How can a small helical protein grip a surface that mixes aromatic and aliphatic side chains with polar and charged ones? It must cover the greasy parts without leaving a charge buried and unpaired. Here the surface belongs to the bacterial twitching motility protein PilT, and the binder is a 64-residue minibinder. Every structure and binding effect described is computed, and none is measured.

Target sequence: MRLLVDSHVLLWWLEGGPGLSPAAFEAMADGANELFLSAASVWELSIKQSVGKLRVDVDLRAHAGEQGFTELPVTGAHASVVRDLPFHHKDPFDRMLVAQARVEGLTLVTADPALRAYDVAILPATG

Starting binder: MSEAEKVLAEVLELAKTTEDPDELTEKIWDLVTERLGKSYDDEALVQLAFQFMLIGAKEWLKSH

Folding the sequences together gives this model.
């Protein structure tokens, strides 16, 4: 599988996985699977740090790279799909991840049940 | 004053008046995409929205 993680899933994984379901953990630990981190998630984490919602001691981009994540840039194709997504969910970062998963053929790893309203492959991160 | 400069001024005002920073990022997205959507291609528009969200977050912290 080609797995695109949201920001919460990234943080849980970098902490050793205690928040992740057994299925999500096993999929992310499986060396046959590819792990992707969106540039949109990098923006989201930077914004959360700036408002004081996230306190971390490490460079999250660098640490994700060391753990084998491929960084996925935001392209015009991704942005065009975001524009046309139905408004099941208003979070712009989650909408970008849905768009990227559609365009790139990725499975989105997320705990957010609202994203199941979109026509994308989802691996539930919890439960 | 350019439309982008007017929108940035509104972003800073939203940061001062919006209590929930998650709501702030949603408001900034809507403002940027609605006001600047005809002036920028889709990729540039998204990058600008994310940049304005970061600027807004820094202002929010000063105000809250």
């Amino acid at each position: 599988m080609r797995l695109l993680v949201d920001s919460h899933v990234l943080l849980w994984w970098l902490e050793g996985g205690p928040g992740l379901s057994p299925a999500a953990f096993e999929a992310m630990a499986d060396g046959a699977n590819e792990l992707f981190l969106s540039a949109a998630s990098v923006w989201e984490l930077s914004i959360k740090q700036s408002v004081g919602k996230l306190r971390v001691d490490v460079d999250l981009r660098a640490h994700a790279g060391e753990q084998g994540f491929t960084e996925l840039p935001v392209t015009g194709a991704h942005a065009s799909v975001v524009r046309d997504l139905p408004f099941h969910h208003k979070d712009p970062f989650d909408r970008m991840l849905v768009a990227q998963a559609r365009v790139e053929g990725l499975t989105l790893v997320t705990a957010d049940p609202a994203l199941r309203a979109y026509d994308v492959a989802i691996l539930p991160a919890t439960g | 004053m350019s439309e982008a400069e007017k929108v940035l001024a509104e972003v800073l005002e939203l940061a001062k008046t919006t209590e929930d920073p998650d709501e702030l990022t949603e408001k900034i997205w809507d403002l940027v995409t609605e006001r600047l959507g005809k002036s920028y291609d889709d990729e540039a528009l998204v990058q600008l929205a994310f940049q304005f969200m970061l600027i807004g977050a820094k202002e929010w912290l000063k105000s809250h």

The binder faces the target with its second and third helices. Each design is made from the working design, the best so far, and compared with it. Residues are the binder's unless assigned to the target.

What happens with aspartate in place of Ser39 and tyrosine in place of Phe50?

Result: Predicted affinity rises, and this becomes the working design. Tyr50, in helix 3, lies against the target's Ala40, Trp43 and Phe93, as phenylalanine did. Position 39, in helix 2, has no lasting contact either way, so the contacts leave the gain unexplained.

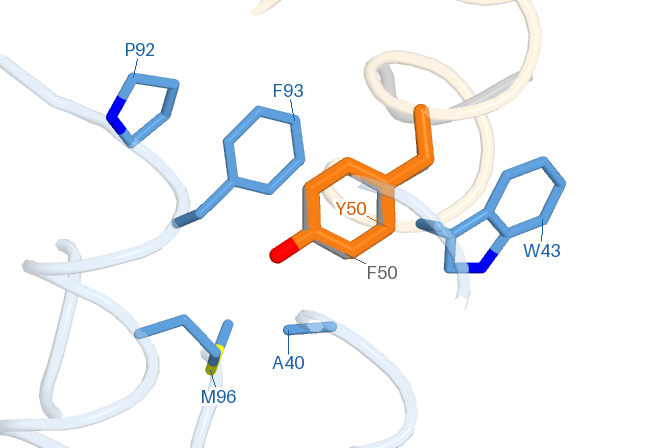
Tyrosine replacing Phe50 near the target's Ala40, Trp43 and Phe93, with the old side chain gray, the new one orange and target residues blue. Only one of the repeated predictions is pictured each time, with dashes for its possible hydrogen bonds; a bond that most other predictions lack is treated as absent in the text.

How does the binder take phenylalanine in place of Leu54 and arginine in place of Lys58?

Result: It is predicted to bind more weakly. In helix 3, Phe54 keeps leucine's contacts with the target's Trp43 and Ile47 and adds Ser46, while Arg58 loses lysine's faint touch on target Ser50. The ring may fit less well, but either mutation could be responsible.

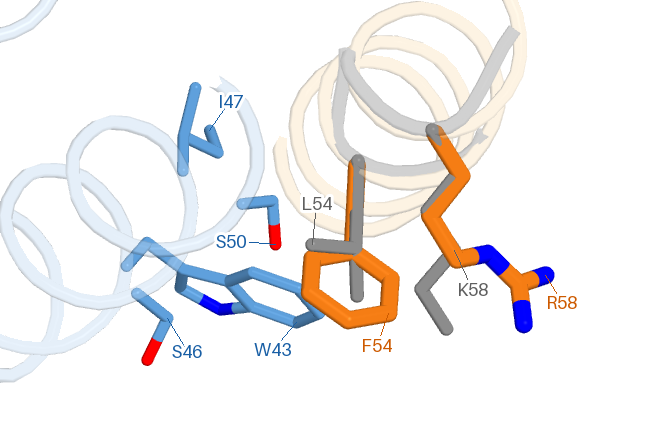
Phe54 and Arg58 with the target's Trp43, Ser46, Ile47 and Ser50.

What about proline in place of Asp42 and phenylalanine in place of Tyr50?

Result: The predicted effect is strongly negative, with no reliable binding pose. Asp42, early in helix 3, hydrogen-bonds to the target's Ser80 and forms a salt bridge with its Arg83. Proline can do neither, making it a likelier cause than the phenylalanine that the starting binder already had.

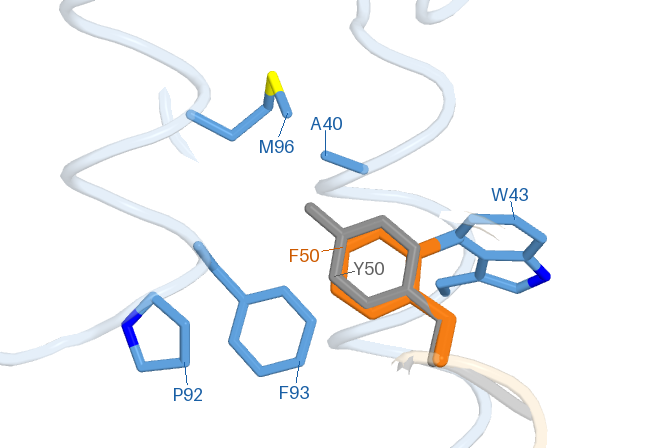
Phenylalanine replacing Tyr50 near the target's Trp43 and Phe93.

What comes of proline in place of Leu54 and lysine in place of Ala57?

Result: Predicted affinity falls sharply, and the pose becomes uncertain. Proline probably distorts helix 3 where leucine meets the target's Trp43 and Ile47. Lysine may also crowd target Ile47, Ser50 and Val51, which Ala57 only grazes.

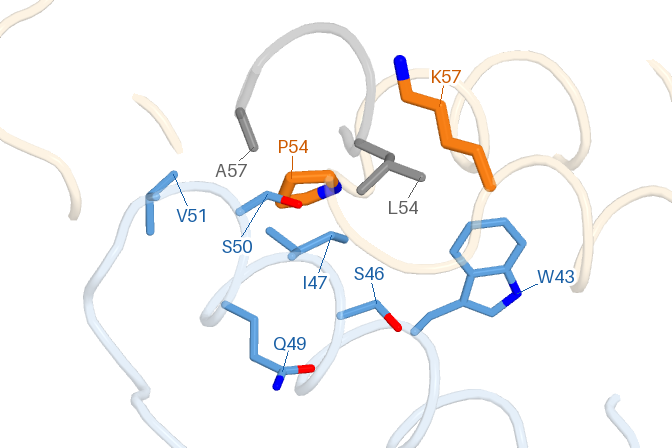
Pro54 and Lys57, overlaid on the earlier pose, near the target's Trp43, Ile47 and Val51.

What does alanine in place of Thr25 do?

Result: It is predicted to destabilize the complex greatly, leaving no dependable pose. Thr25 only brushes the target's Ile47 and Pro92, too little to explain the loss. It may help seat helix 2 against helix 3.

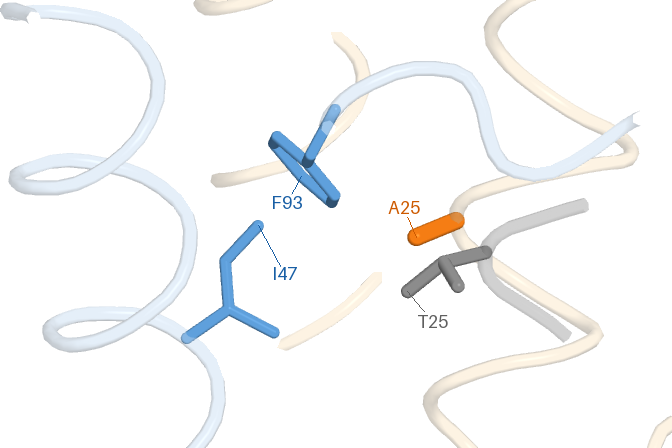
Alanine replacing Thr25 near the target's Ile47 and Phe93.

And leucine in place of both Pro21 and Asp42?

Result: The pair is predicted to be deleterious. Leu42 still touches the target's Ala79 and Ser80 but loses the hydrogen bond and salt bridge, a plausible cause. Leu21, in helix 2, keeps target Lys53 but leaves target Val51. Asp22 and Glu43 also lose polar bonds, and new contacts from Gln47, Trp60 and Leu61 apparently do not compensate.

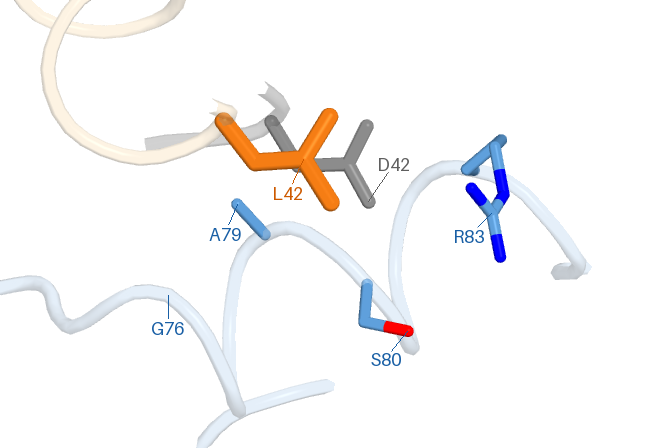
Leucine replacing Asp42 near the target's Ala79, Ser80 and Arg83.

What happens with proline in place of Asp42 alone?

Result: Predicted affinity falls steeply, and no pose is trustworthy. This mutation thus suffices for a large loss. Like leucine, proline lacks a carboxylate for the target's Ser80 and Arg83, and its rigid backbone may add to the cost.

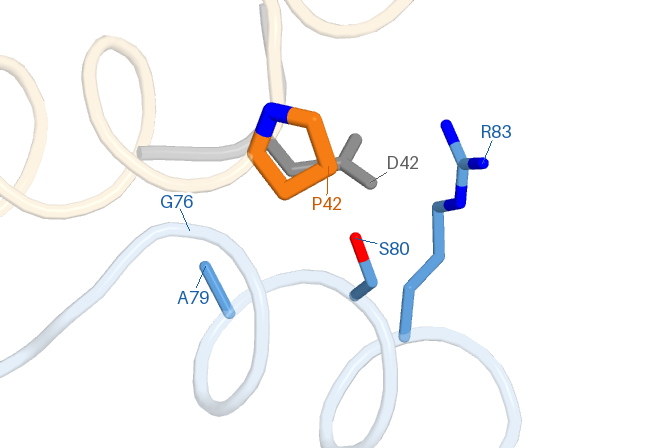
Pro42, overlaid on the earlier pose, near the target's Ser80 and Arg83.

How does valine in place of Met53 fare?

Result: The design is predicted to bind far more weakly, without a settled pose. Methionine stretches from helix 3 to the target's Ile47, Pro92 and Phe93. Short, branched valine probably cannot fill that hydrophobic space.

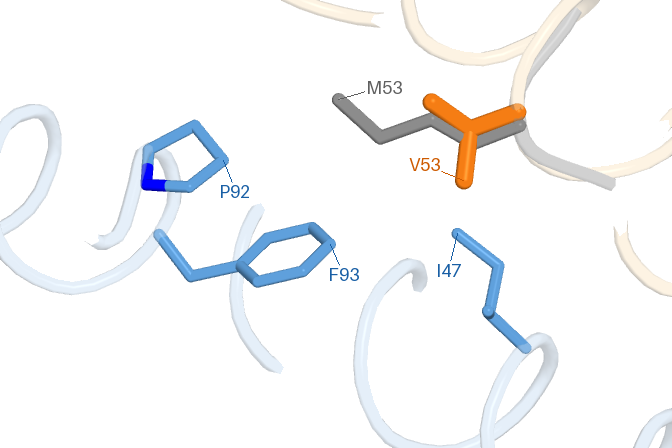
Val53, overlaid on the earlier pose, near the target's Ile47, Pro92 and Phe93.

What follows from methionine in place of Gln47 and proline in place of Leu54?

Result: The predicted effect is strongly negative, and the placement is unresolved. Gln47, in helix 3, only skims the target's Trp43 and Val74. Suspicion falls again on proline, which removes leucine's packing and a helical backbone hydrogen bond, though it is never tested alone.

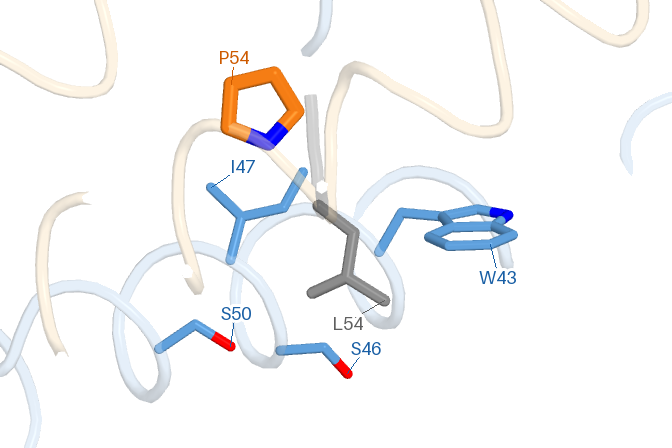
Pro54, overlaid on the earlier pose, near the target's Trp43 and Ile47.

What about proline in place of Tyr50 and asparagine in place of Ala57?

Result: These are predicted to be highly deleterious, with no credible pose. Proline removes the ring lying against the target's Ala40, Trp43 and Phe93, and may kink the helix. Asparagine puts a polar group near target Ile47 and Val51, which could also hurt.

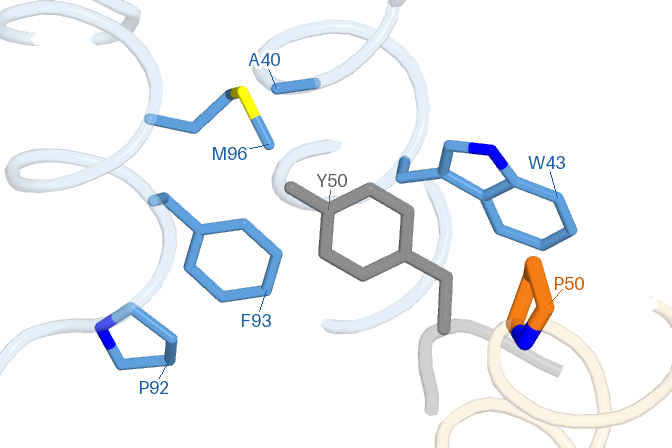
Pro50, overlaid on the earlier pose, near the target's Trp43 and Phe93.

How do leucine in place of Pro21 and phenylalanine in place of Tyr50 combine?

Result: They are predicted to stabilize the complex, and both enter the working design. Phe50 keeps tyrosine's partners, while Leu21 touches the target's Val51 and Lys53 more lightly than proline did. Asp22 loses its salt bridge to that lysine, but Trp60 now rests against it and Leu61 against target Val51. This new packing may explain the gain, though neither mutation is isolated.

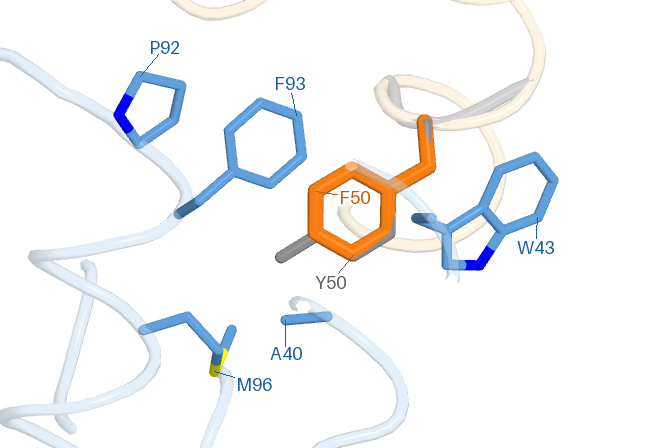
Phenylalanine replacing Tyr50 beside the target's Ala40, Trp43 and Phe93.

What is the effect of leucine in place of Trp29 and tyrosine in place of Glu43?

Result: Predicted affinity falls a long way, and the pose is in doubt. Trp29, in helix 2, covers the target's Val82 and Pro92, a span leucine may not match. Glu43, in helix 3, touches target Thr75 and hydrogen-bonds to the backbone of target Gly76, where tyrosine may fit poorly.

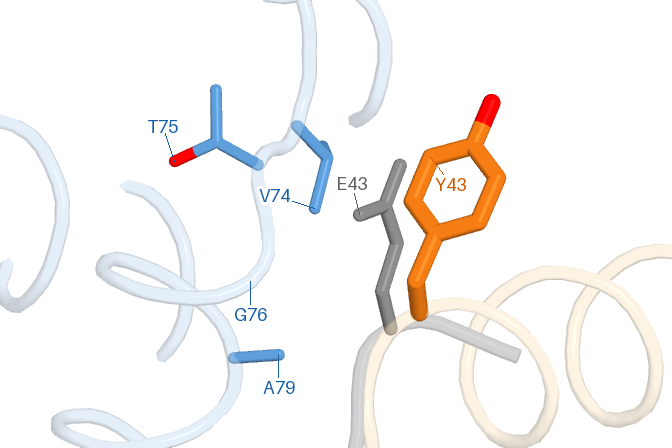
Tyr43, overlaid on the earlier pose, near the target's Thr75 and Gly76.

What does tryptophan in place of Leu61 bring?

Result: The binder is predicted to bind more weakly. Both side chains meet the target's Val51 from the end of helix 3. The larger ring finds no new partner, but the contacts do not explain the decline.

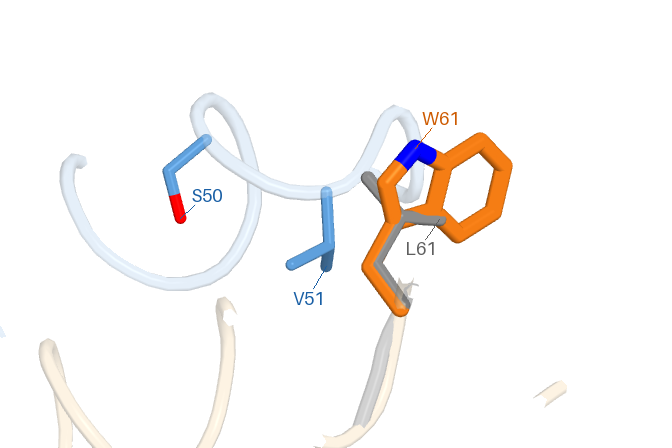
Tryptophan replacing Leu61 near the target's Ser50 and Val51.

And isoleucine in place of Glu43 with glutamate in place of Gln51?

Result: A large drop in affinity is predicted, with no reliable pose. Isoleucine cannot make the hydrogen bond to the target's Gly76. Glutamate puts a charge where neutral Gln51, in helix 3, lies against target Trp43. Either could be costly.

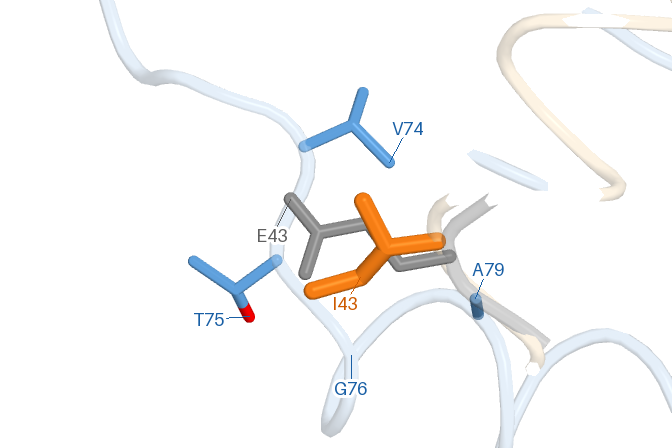
Ile43, overlaid on the earlier pose, near the target's Thr75 and Gly76.

What happens with asparagine in place of Lys58 and glutamine in place of Trp60?

Result: The pair is predicted to destabilize the complex severely, leaving its geometry uncertain. Lys58 only grazes the target's Ser50 and Val51, whereas Trp60 lies against its Lys53. Losing that broad ring is the likelier cause.

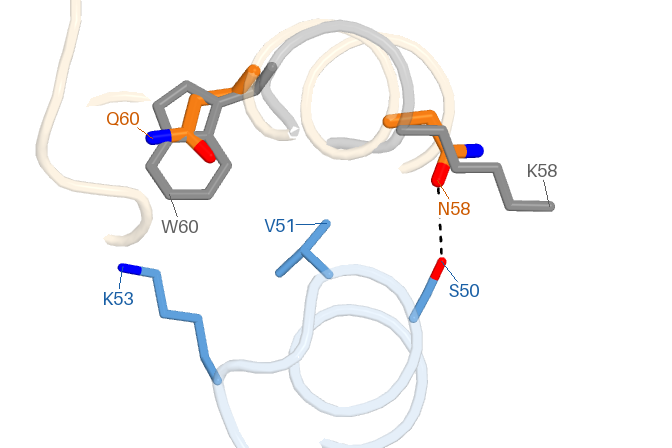
Asn58 and Gln60 with the target's Ser50, Val51 and Lys53.

How about isoleucine in place of Trp29 and methionine in place of Glu43?

Result: The design is predicted to bind much more weakly and has no dependable pose. Again a smaller side chain faces the target's Val82 and Pro92, and the carboxylate near its Gly76 is gone. Their separate costs are unknown.

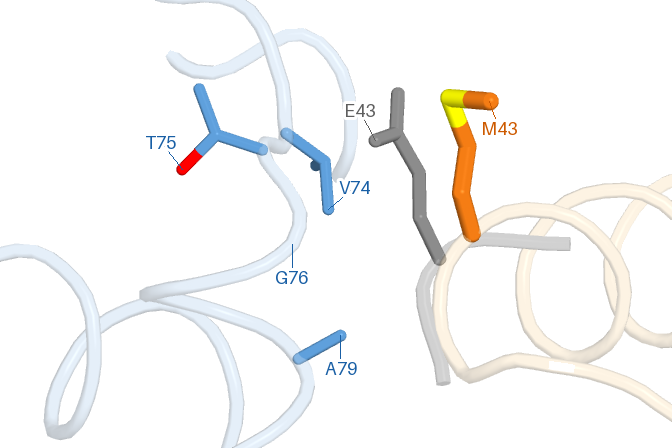
Met43, overlaid on the earlier pose, near the target's Thr75 and Gly76.

What comes of lysine in place of Leu61?

Result: It is predicted to be beneficial and joins the working design. Lysine keeps the contact with the target's Val51. Its hydrocarbon stem may supply the packing while its charged tip stays in water, suiting an interface edge better than leucine or tryptophan.

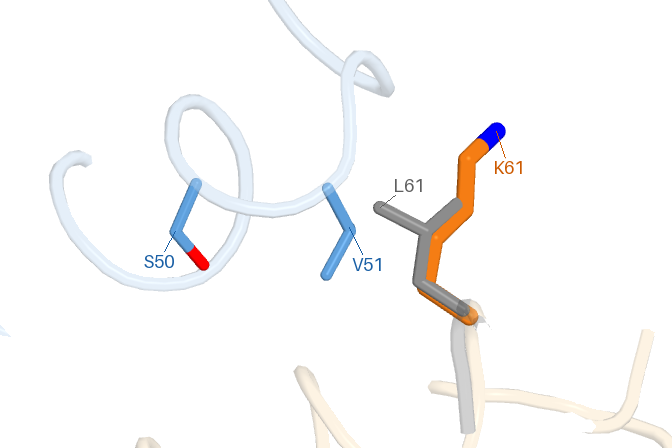
Lysine replacing Leu61 near the target's Ser50 and Val51.

What do glutamate in place of Thr33 and threonine in place of Val46 do?

Result: They are predicted to be about neutral and are not kept. Position 33, in helix 2, gains a faint contact with the target's Arg83. In helix 3, valine's packing against target Ala79 and Met96 gives way to light touches on these and Val74. A small gain and loss may cancel.

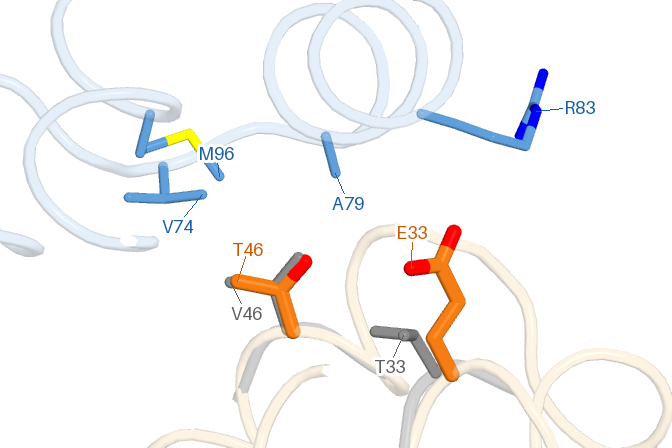
Glu33 and Thr46 with the target's Val74, Ala79, Arg83 and Met96.

What about glutamate in place of Thr33 with proline in place of Asp42?

Result: The predicted effect is strongly negative, with no trustworthy pose. Thr33 has no lasting target contact, and a glutamate there apparently cannot make up for losing Asp42's bonds to the target's Ser80 and Arg83.

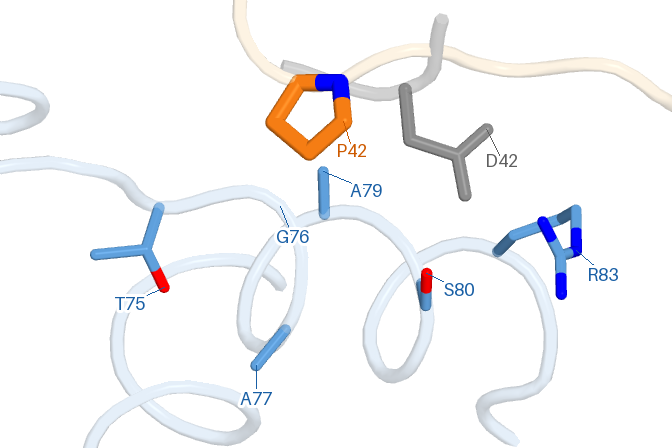
Pro42, overlaid on the earlier pose, near the target's Ser80 and Arg83.

The best design overall carries Leu21, Asp39 and Lys61, with position 50 back at phenylalanine. It is predicted to bind far more tightly than the starting binder, with a confidently modelled interface.

Final binder: MSEAEKVLAEVLELAKTTEDLDELTEKIWDLVTERLGKDYDDEALVQLAFQFMLIGAKEWKKSH

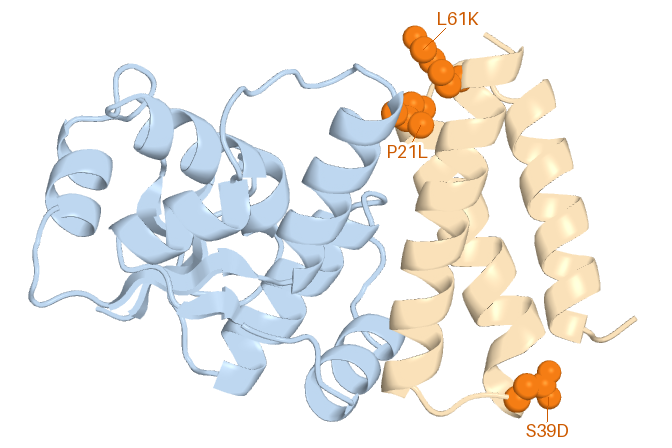
The final complex, with the target pale blue, the binder pale orange and side chains that differ from the start as orange spheres.

What does this target want from a binder? The predictions favor an unbroken third helix with a hydrophobic face: an aromatic ring at 50, a long methionine at 53 and leucine at 54, together covering the target's Trp43, Ile47, Pro92 and Phe93. They favor aspartate at 42 for the target's Ser80 and Arg83, threonine at 25, and lysine over tryptophan or leucine at 61. Trp29, Glu43, Gln51 and Trp60 also carry contacts and look worth keeping, although they change only in paired mutations.

The predictions disfavor proline at 42, 50 or 54, loss of the carboxylate at 42, and smaller side chains at 25 or 53. Larger residues at 57 appear only alongside prolines, so their own effect remains unknown.